Interviewer: The target is bacterial DNA polymerase III of the PolC type, possibly a single domain of it: MTDKSDINFIAIDFETATSKRASICEVGICVIRHGEIAETRSWLVRPEDNRYQYWNIKVHGIRPHDTEDAPDFRQVWEEIERTYLDEFDTFVAHNVPFDRSCLQHSAELYRIHLPELKWICSLQMARKIYSFGCNSLDYLCEQLGIEQRTHHRAGDDAEMCARLYLREINDMANNQNNRKL

The starting nanobody is: QVQLVESGGGLVQAGDSLRLSCAASGRTFSVHAMGWFRQALGKEREFVAVINRYGDRTYYTDSVKGRFTISRDNAKNTVYLQMNSLKPEDTAVYYCARLGDSFRGYGDPGDAVDYWGQGTQVTVSS

Predicted complex (target, then binder):
């Protein structure tokens, strides 16, 4: 079993306003310090031109009205970087190719210099260690008995991702010992 | 291996209704979102409708909203597309699709498809 003092990361989730990866309209994080939840936060983000596709709105519920006065991604990222990235260098996401691409494209759009970050994918880990046949975040949490939030804010999804990854670390250790799920 | 088999296509008149069915093999139908796509002659395949694994959330492309209804019966491993008030512009091959576990519920659903059906032709004459 991994020493909890060595388990330090930020689980992160982005919601997007359109099909463009740079169209982040909400950021959620869950900070894990020494294997425990230290903080869960969400920020609404004004996407470029405050433009939304209808079905994105239908899925996550964030509308142009909700973000017309919100800070842009540069402002939100600067707060995240200043607050957390001296201490943390590891992001966890459920399907890293999506979230990493959202960050990379947003950094290009807003001319942000990104620090070197490590990315861990809880979806890929689930595919390696479980045999459920589907590894979507909500389904995995349901199958593993992890509390699911009904608010569906990005911070809630980030917290679910953090709890999932913590469980995956434990289950991986058990699988190495007895070849379980 | 998952197989998706569409049925219910055919030739109809404008204004008619038609119901497509998609039978899925394999043991994980009930845990995946499902969708319908279509491809008209000479055009790229386009999204029509998506339904989540529970059947309680549905999404439609703009041109079919209010006319088409996607539904599913997880006990029968079947997804349906009820198509009302059909127009000649709806003429296409209709494909059933299973969305993989990376699907977020929005974005381009085509990028999340992990299995495609063989397709069924729908032709709407004026």
């Amino acid at each position: 079993m991994t020493d909890k003092s060595d388990i330090n990361f930020i689980a992160i989730d982005f919601e997007t306003a359109t099909s463009k990866r740079a169209s982040i309209c909400e950021v959620g994080i869950c900070v894990i310090r020494h294997g425990e939840i230290a903080e869960t936060r969400s920020w609404l983000v004004r996407p470029e031109d405050n433009r939304y596709q209808y079905w994105n709105i239908k899925v996550h519920g964030i509308r142009p009205h909700d973000t017309e006065d919100a800070p842009d991604f540069r402002q939100v990222w600067e707060e995240i970087e200043r607050t957390y990235l001296d201490e943390f260098d590891t992001f966890v996401a459920h399907n890293v190719p999506f979230d990493r691409s959202c960050l990379q494209h947003s950094a290009e759009l807003y001319r942000i210099h990104l620090p070197e970050l490590k990315w861990i994918c809880s979806l890929q880990m689930a595919r390696k260690i479980y045999s459920f046949g589907c590894n979507s975040l909500d389904y995995l949490c349901e199958q593993l008995g992890i509390e699911q939030r009904t608010h569906h804010r990005a911070g809630d999804d980030a917290e679910m991702c953090a709890r999932l990854y913590l469980r995956e670390i434990n289950d991986m250790a058990n699988n190495q010992n007895n070849r379980k799920l | 291996q998952v197989q998706l088999v569409e049925s219910g296509g055919g030739l109809v008149q404008a204004g008619d209704s038609l119901r497509l069915s998609c039978a899925a093999s394999g043991r994980t139908f009930s845990v995946h979102a499902m969708g319908w796509f279509r491809q008209a002659l000479g055009k790229e395949r386009e999204f029509v409708a998506v339904i989540n694994r529970y059947g309680d959330r549905t999404y439609y492309t703009d041109s079919v909203k209010g006319r088409f209804t996607i539904s599913r019966d997880n006990a029968k491993n079947t997804v349906y597309l009820q198509m009302n008030s059909l127009k000649p512009e709806d003429t296409a091959v209709y494909y059933c699709a299973r969305l993989g576990d990376s699907f977020r519920g929005y974005g381009d659903p085509g990028d999340a498809v992990d299995y495609w059906g063989q397709g069924t032709q729908v032709t709407v004459s004026s």

How does it sit?

Designer: Its CDR3 loop reaches several parts of the target. The binder's Arg104 forms salt bridges with Asp13, Glu15 and Asp99, its Asp101 pairs with Arg127, and its Tyr106 hydrogen-bonds to Glu15 and the Thr16 backbone. CDR1 rests against target Gly133, Cys134 and Tyr139, while CDR2 reaches Asp138, Glu142 and the helix bearing Trp55. Numbering is sequential along each chain. Nothing here is measured in a lab; every structure and effect is a computed prediction.

Interviewer: What does R57T do in CDR2?

Designer: The modelled interaction gets stronger, making this the running best. The binder's Arg57 has no stable contact, and threonine only grazes target Val59. Next door, binder Thr58 gains a backbone hydrogen bond to target Lys58, though binder Tyr54 loses its bond to Glu142. The shorter, uncharged side chain may let this stretch settle closer.

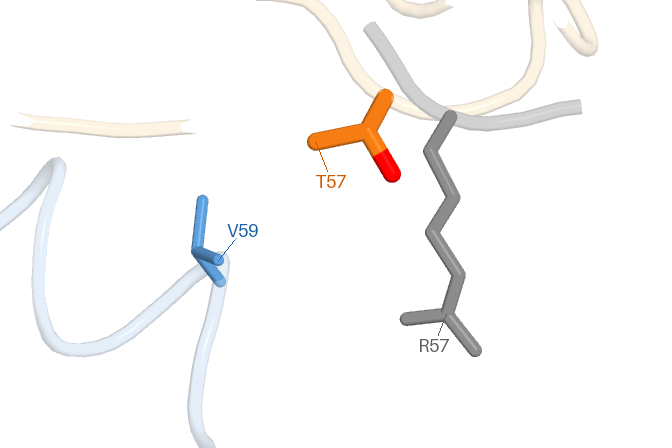
R57T beside target Val59, with the old side chain in gray, the new one in orange and target residues in blue. The close-ups each come from a single predicted structure, whose polar contacts are dashed; the discussion ignores those that don't recur across predictions.

Interviewer: And Y106T+G107T, in CDR3?

Designer: Predicted affinity decreases sharply, and no reliable pose emerges. Besides its hydrogen bonds, the binder's Tyr106 lies against target Trp55, Asn56, Val59 and His60, whereas Gly107 only brushes Trp55. Threonine probably cannot match the ring's reach, and replacing glycine may restrict the loop, but the two effects cannot be separated.

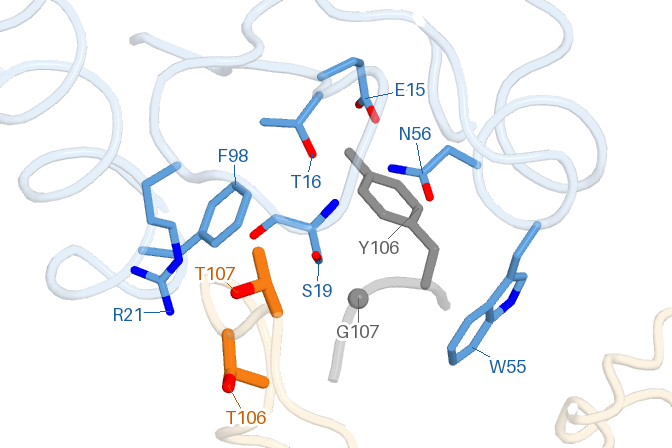
Y106T+G107T laid onto the earlier design's pose, with target Glu15, Thr16, Trp55 and Asn56.

Interviewer: How does Y54R+Y59S fare?

Designer: The calculation disfavors it. In CDR2, Arg54 makes a salt bridge with target Glu142, which tyrosine hardly reaches. Ser59 still meets target Trp55, but binder Phe103 loses its packing there. Thinner cover over that tryptophan might outweigh the new bridge, though neither change is tested alone.

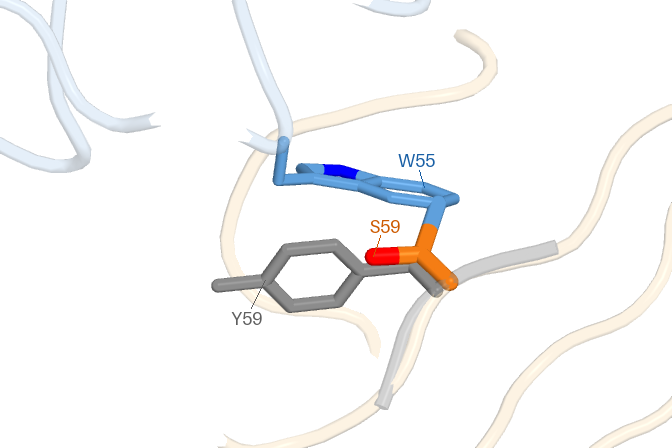
Y59S next to target Trp55.

Interviewer: What about D101Q?

Designer: It is predicted to be very harmful, leaving the binder without a dependable placement. Its Asp101 bridges to target Arg127, hydrogen-bonds to the side chain and backbone of Asn135, and touches Leu123 and Cys134. Glutamine can hydrogen-bond but is neutral, which suggests the negative charge matters.

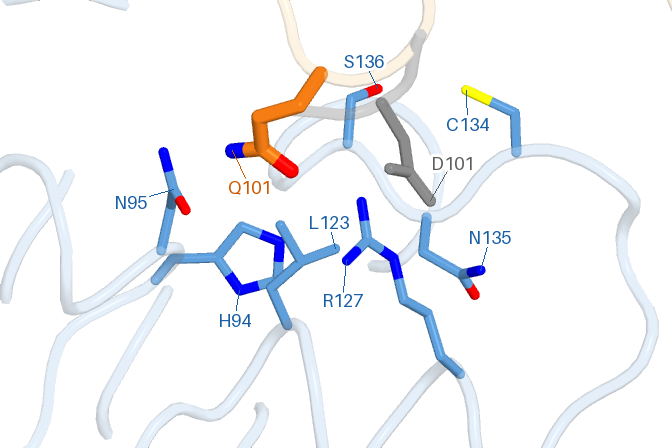
D101Q laid onto the earlier design's pose, with target Leu123, Arg127, Cys134 and Asn135.

Interviewer: What happens with T28K, in CDR1?

Designer: The modelled interaction gets much weaker, and the pose becomes uncertain. The binder's Thr28 sits against target Gly133. A long, charged lysine may suit that close approach poorly, but so modest a contact doesn't explain the size of the drop.

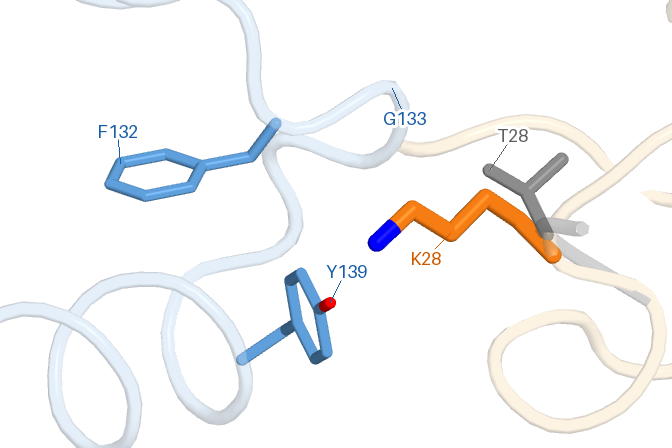
T28K near target Phe132, Gly133 and Tyr139.

Interviewer: And Y106F?

Designer: This mutant is strongly disfavored by the calculation, again with no trustworthy pose. Phenylalanine keeps the ring and lacks only the hydroxyl, so the tyrosine's hydrogen bonds to target Glu15 and the Thr16 backbone appear central.

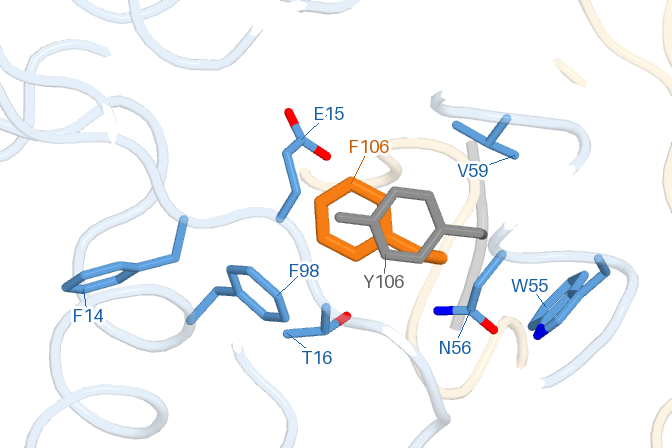
Y106F among target Glu15, Thr16, Trp55, Asn56 and Val59.

Interviewer: What comes of Y59V+D101E?

Designer: Predicted affinity increases, and both changes join R57T in the running best. The binder's Val59 packs against target Trp55, as tyrosine does. Glu101 gives up the contact with target Cys134 but retains the Arg127 bridge and Asn135 bonds, consistent with a need for an acid here. The contacts don't reveal which change brings the gain.

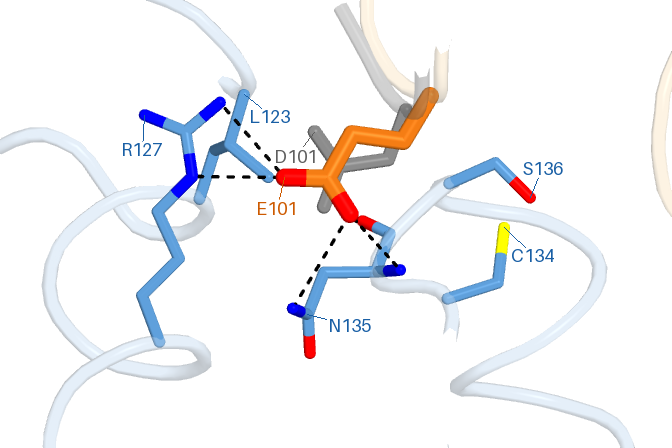
D101E with target Leu123, Arg127, Cys134 and Asn135.

Interviewer: Does S102D alter anything in CDR3?

Designer: It is predicted to be harmless, but brings no gain and isn't kept. Serine and aspartate both just skim target Asn95 and Leu123, and the added charge finds no partner. Binder Phe103 slips off Trp55 at no evident cost.

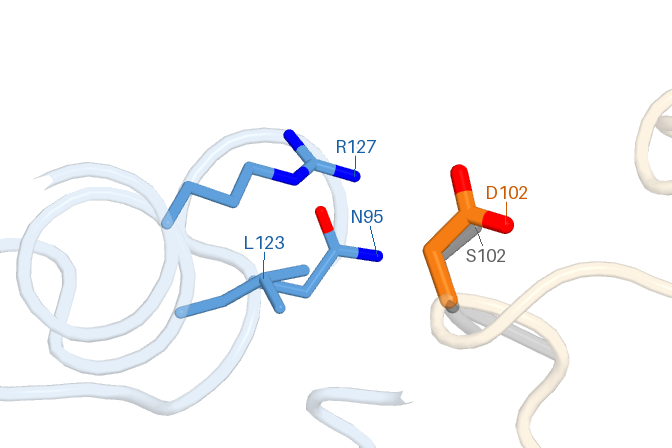
S102D near target Asn95, Leu123 and Arg127.

Interviewer: What does V31K do in CDR1?

Designer: Predicted affinity falls steeply. Like valine, lysine lies against target Cys134 and Tyr139, and it even adds a hydrogen bond to the Phe132 backbone. The contacts alone don't account for the loss; length or charge may be unwelcome on this largely nonpolar patch.

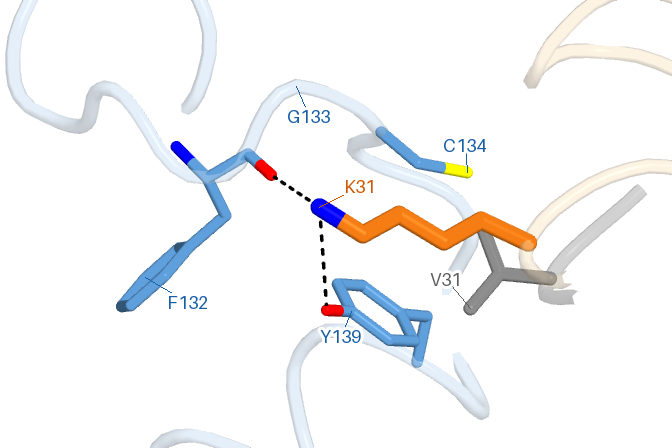
V31K with target Phe132, Cys134 and Tyr139.

Interviewer: And V31F+V50I?

Designer: The modelled interaction gets weaker. The binder's Phe31 still meets target Cys134 and Tyr139, and its Ile50, in CDR2, meets Trp55 as valine does. Both are larger, so crowding is plausible, but either could be responsible.

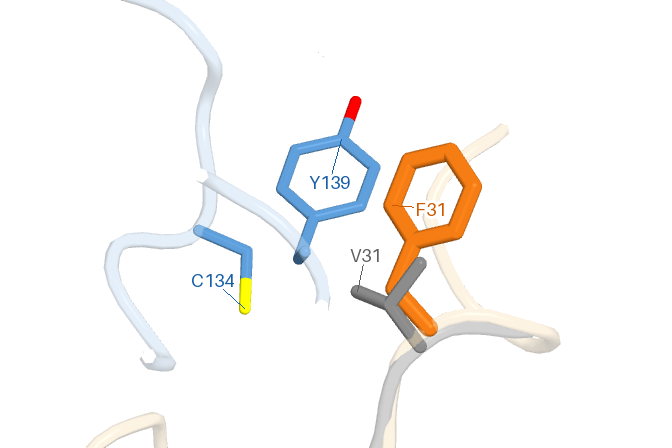
V31F against target Cys134 and Tyr139.

Interviewer: How about V31A?

Designer: The calculation favors it, and it enters the running best. Alanine keeps both target contacts, Cys134 and Tyr139, with just a methyl group. Binder Tyr54 gains a hydrogen bond to target Asp138, while binder Phe103 loosens from Trp55. Together with the lysine and phenylalanine mutants, this suggests a tight spot where a small residue seats best.

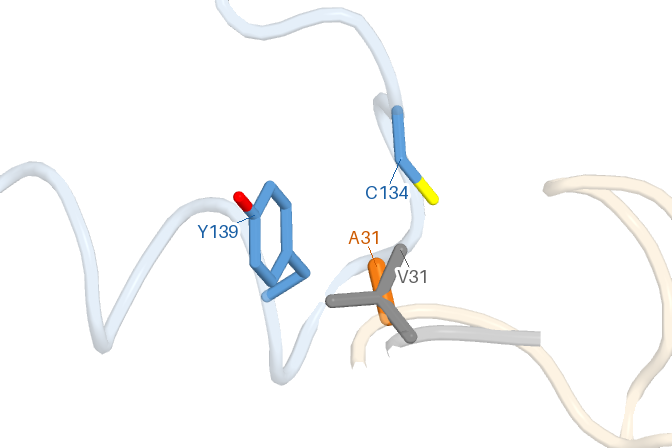
V31A against target Cys134 and Tyr139.

Interviewer: What about R104K, in CDR3?

Designer: Predicted affinity is essentially unchanged, so arginine stays. In the running best it bridges to target Asp13 and Asp99, whereas lysine bridges to Asp13 and Glu15. Both bond to the Phe14 backbone and lie against Phe98. This acidic pocket seems to accept either long, positive side chain.

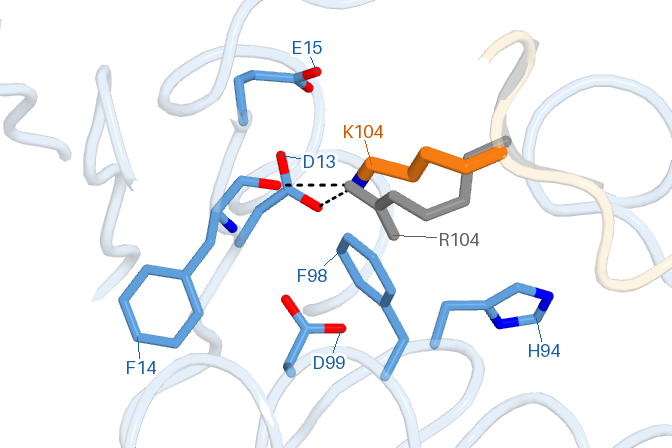
R104K among target Asp13, Phe14, Glu15, Phe98 and Asp99.

Interviewer: And F103W, beside it?

Designer: The modelled interaction holds about level, and the change isn't carried forward. Tryptophan packs against target Trp55, which phenylalanine only grazes, and binder Arg27 gains hydrogen bonds to the backbone of target Ser131 and Phe132. The extra contacts bring no clear predicted benefit.

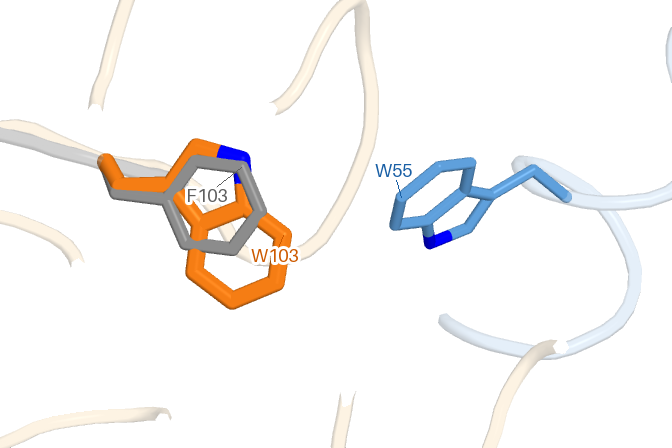
F103W next to target Trp55.

Interviewer: What does T58D do in CDR2?

Designer: The calculation is indifferent, so threonine remains. Aspartate preserves the backbone hydrogen bond to target Lys58 and adds a salt bridge with it. Such bridges often yield little when water competes for both charges, as it may here.

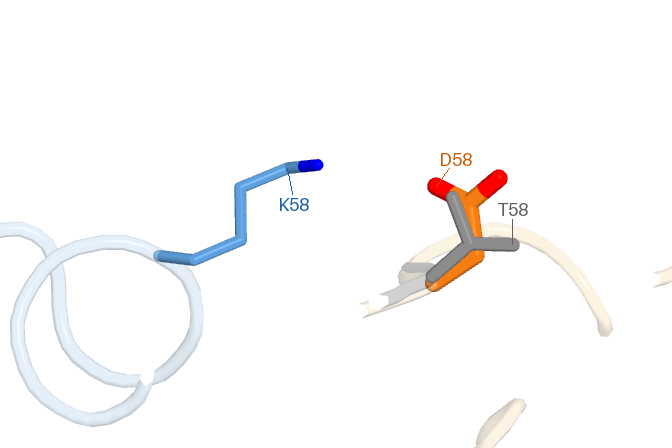
T58D with target Lys58.

Interviewer: And F103D?

Designer: That is predicted to be harmful. Aspartate trades a light touch on target Trp55 for one on target Val59. Despite some new contacts elsewhere, the binder loses the hydrogen bonds from its Tyr54 and Thr58, and its Glu101 leaves target Leu123. Since both aromatic residues are tolerated, a small acid here may unsettle the loop and shift the binder.

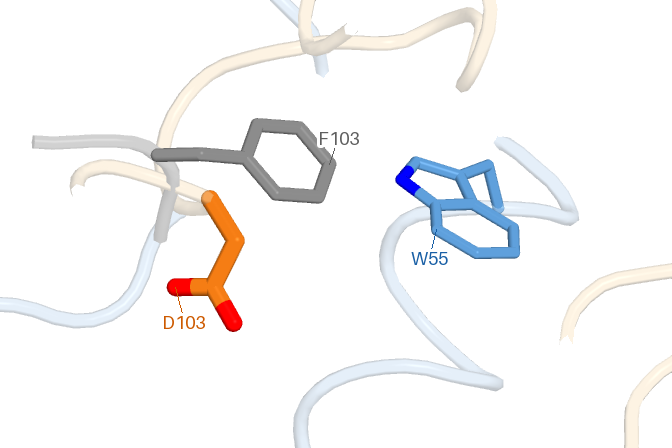
F103D near target Trp55.

Interviewer: Which design comes out best overall?

Designer: The one carrying V31A+R57T+Y59V+D101E, with a confidently modelled interface and far higher predicted affinity than the start: QVQLVESGGGLVQAGDSLRLSCAASGRTFSAHAMGWFRQALGKEREFVAVINRYGDTTVYTDSVKGRFTISRDNAKNTVYLQMNSLKPEDTAVYYCARLGESFRGYGDPGDAVDYWGQGTQVTVSS

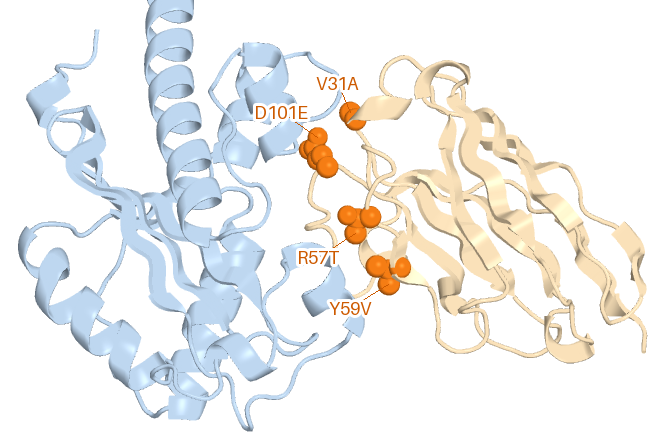
The whole final complex, with the target in pale blue, the binder in pale orange and side chains that differ from the start as orange spheres.

Interviewer: So what does this target want from a binder?

Designer: The predictions favor a CDR3 with an acid at 101 for target Arg127 and Asn135, arginine or lysine at 104 for the acidic pocket around Asp13, and tyrosine at 106, whose hydroxyl serves Glu15 and Thr16. In CDR1 they favor alanine at 31 and keeping threonine at 28. In CDR2, threonine is preferred to arginine at 57, and Arg53 pairs with target Asp138 and Glu142, though it is never varied. The binder's Phe47, Val50, Val59 and Pro109 give target Trp55 nonpolar cover, and an aromatic residue suits position 103 nearby.

They argue against neutralizing 101, removing the hydroxyl at 106, putting lysine at 28 or 31, and placing aspartate at 103. An added salt bridge or ring contact does not by itself promise higher predicted affinity.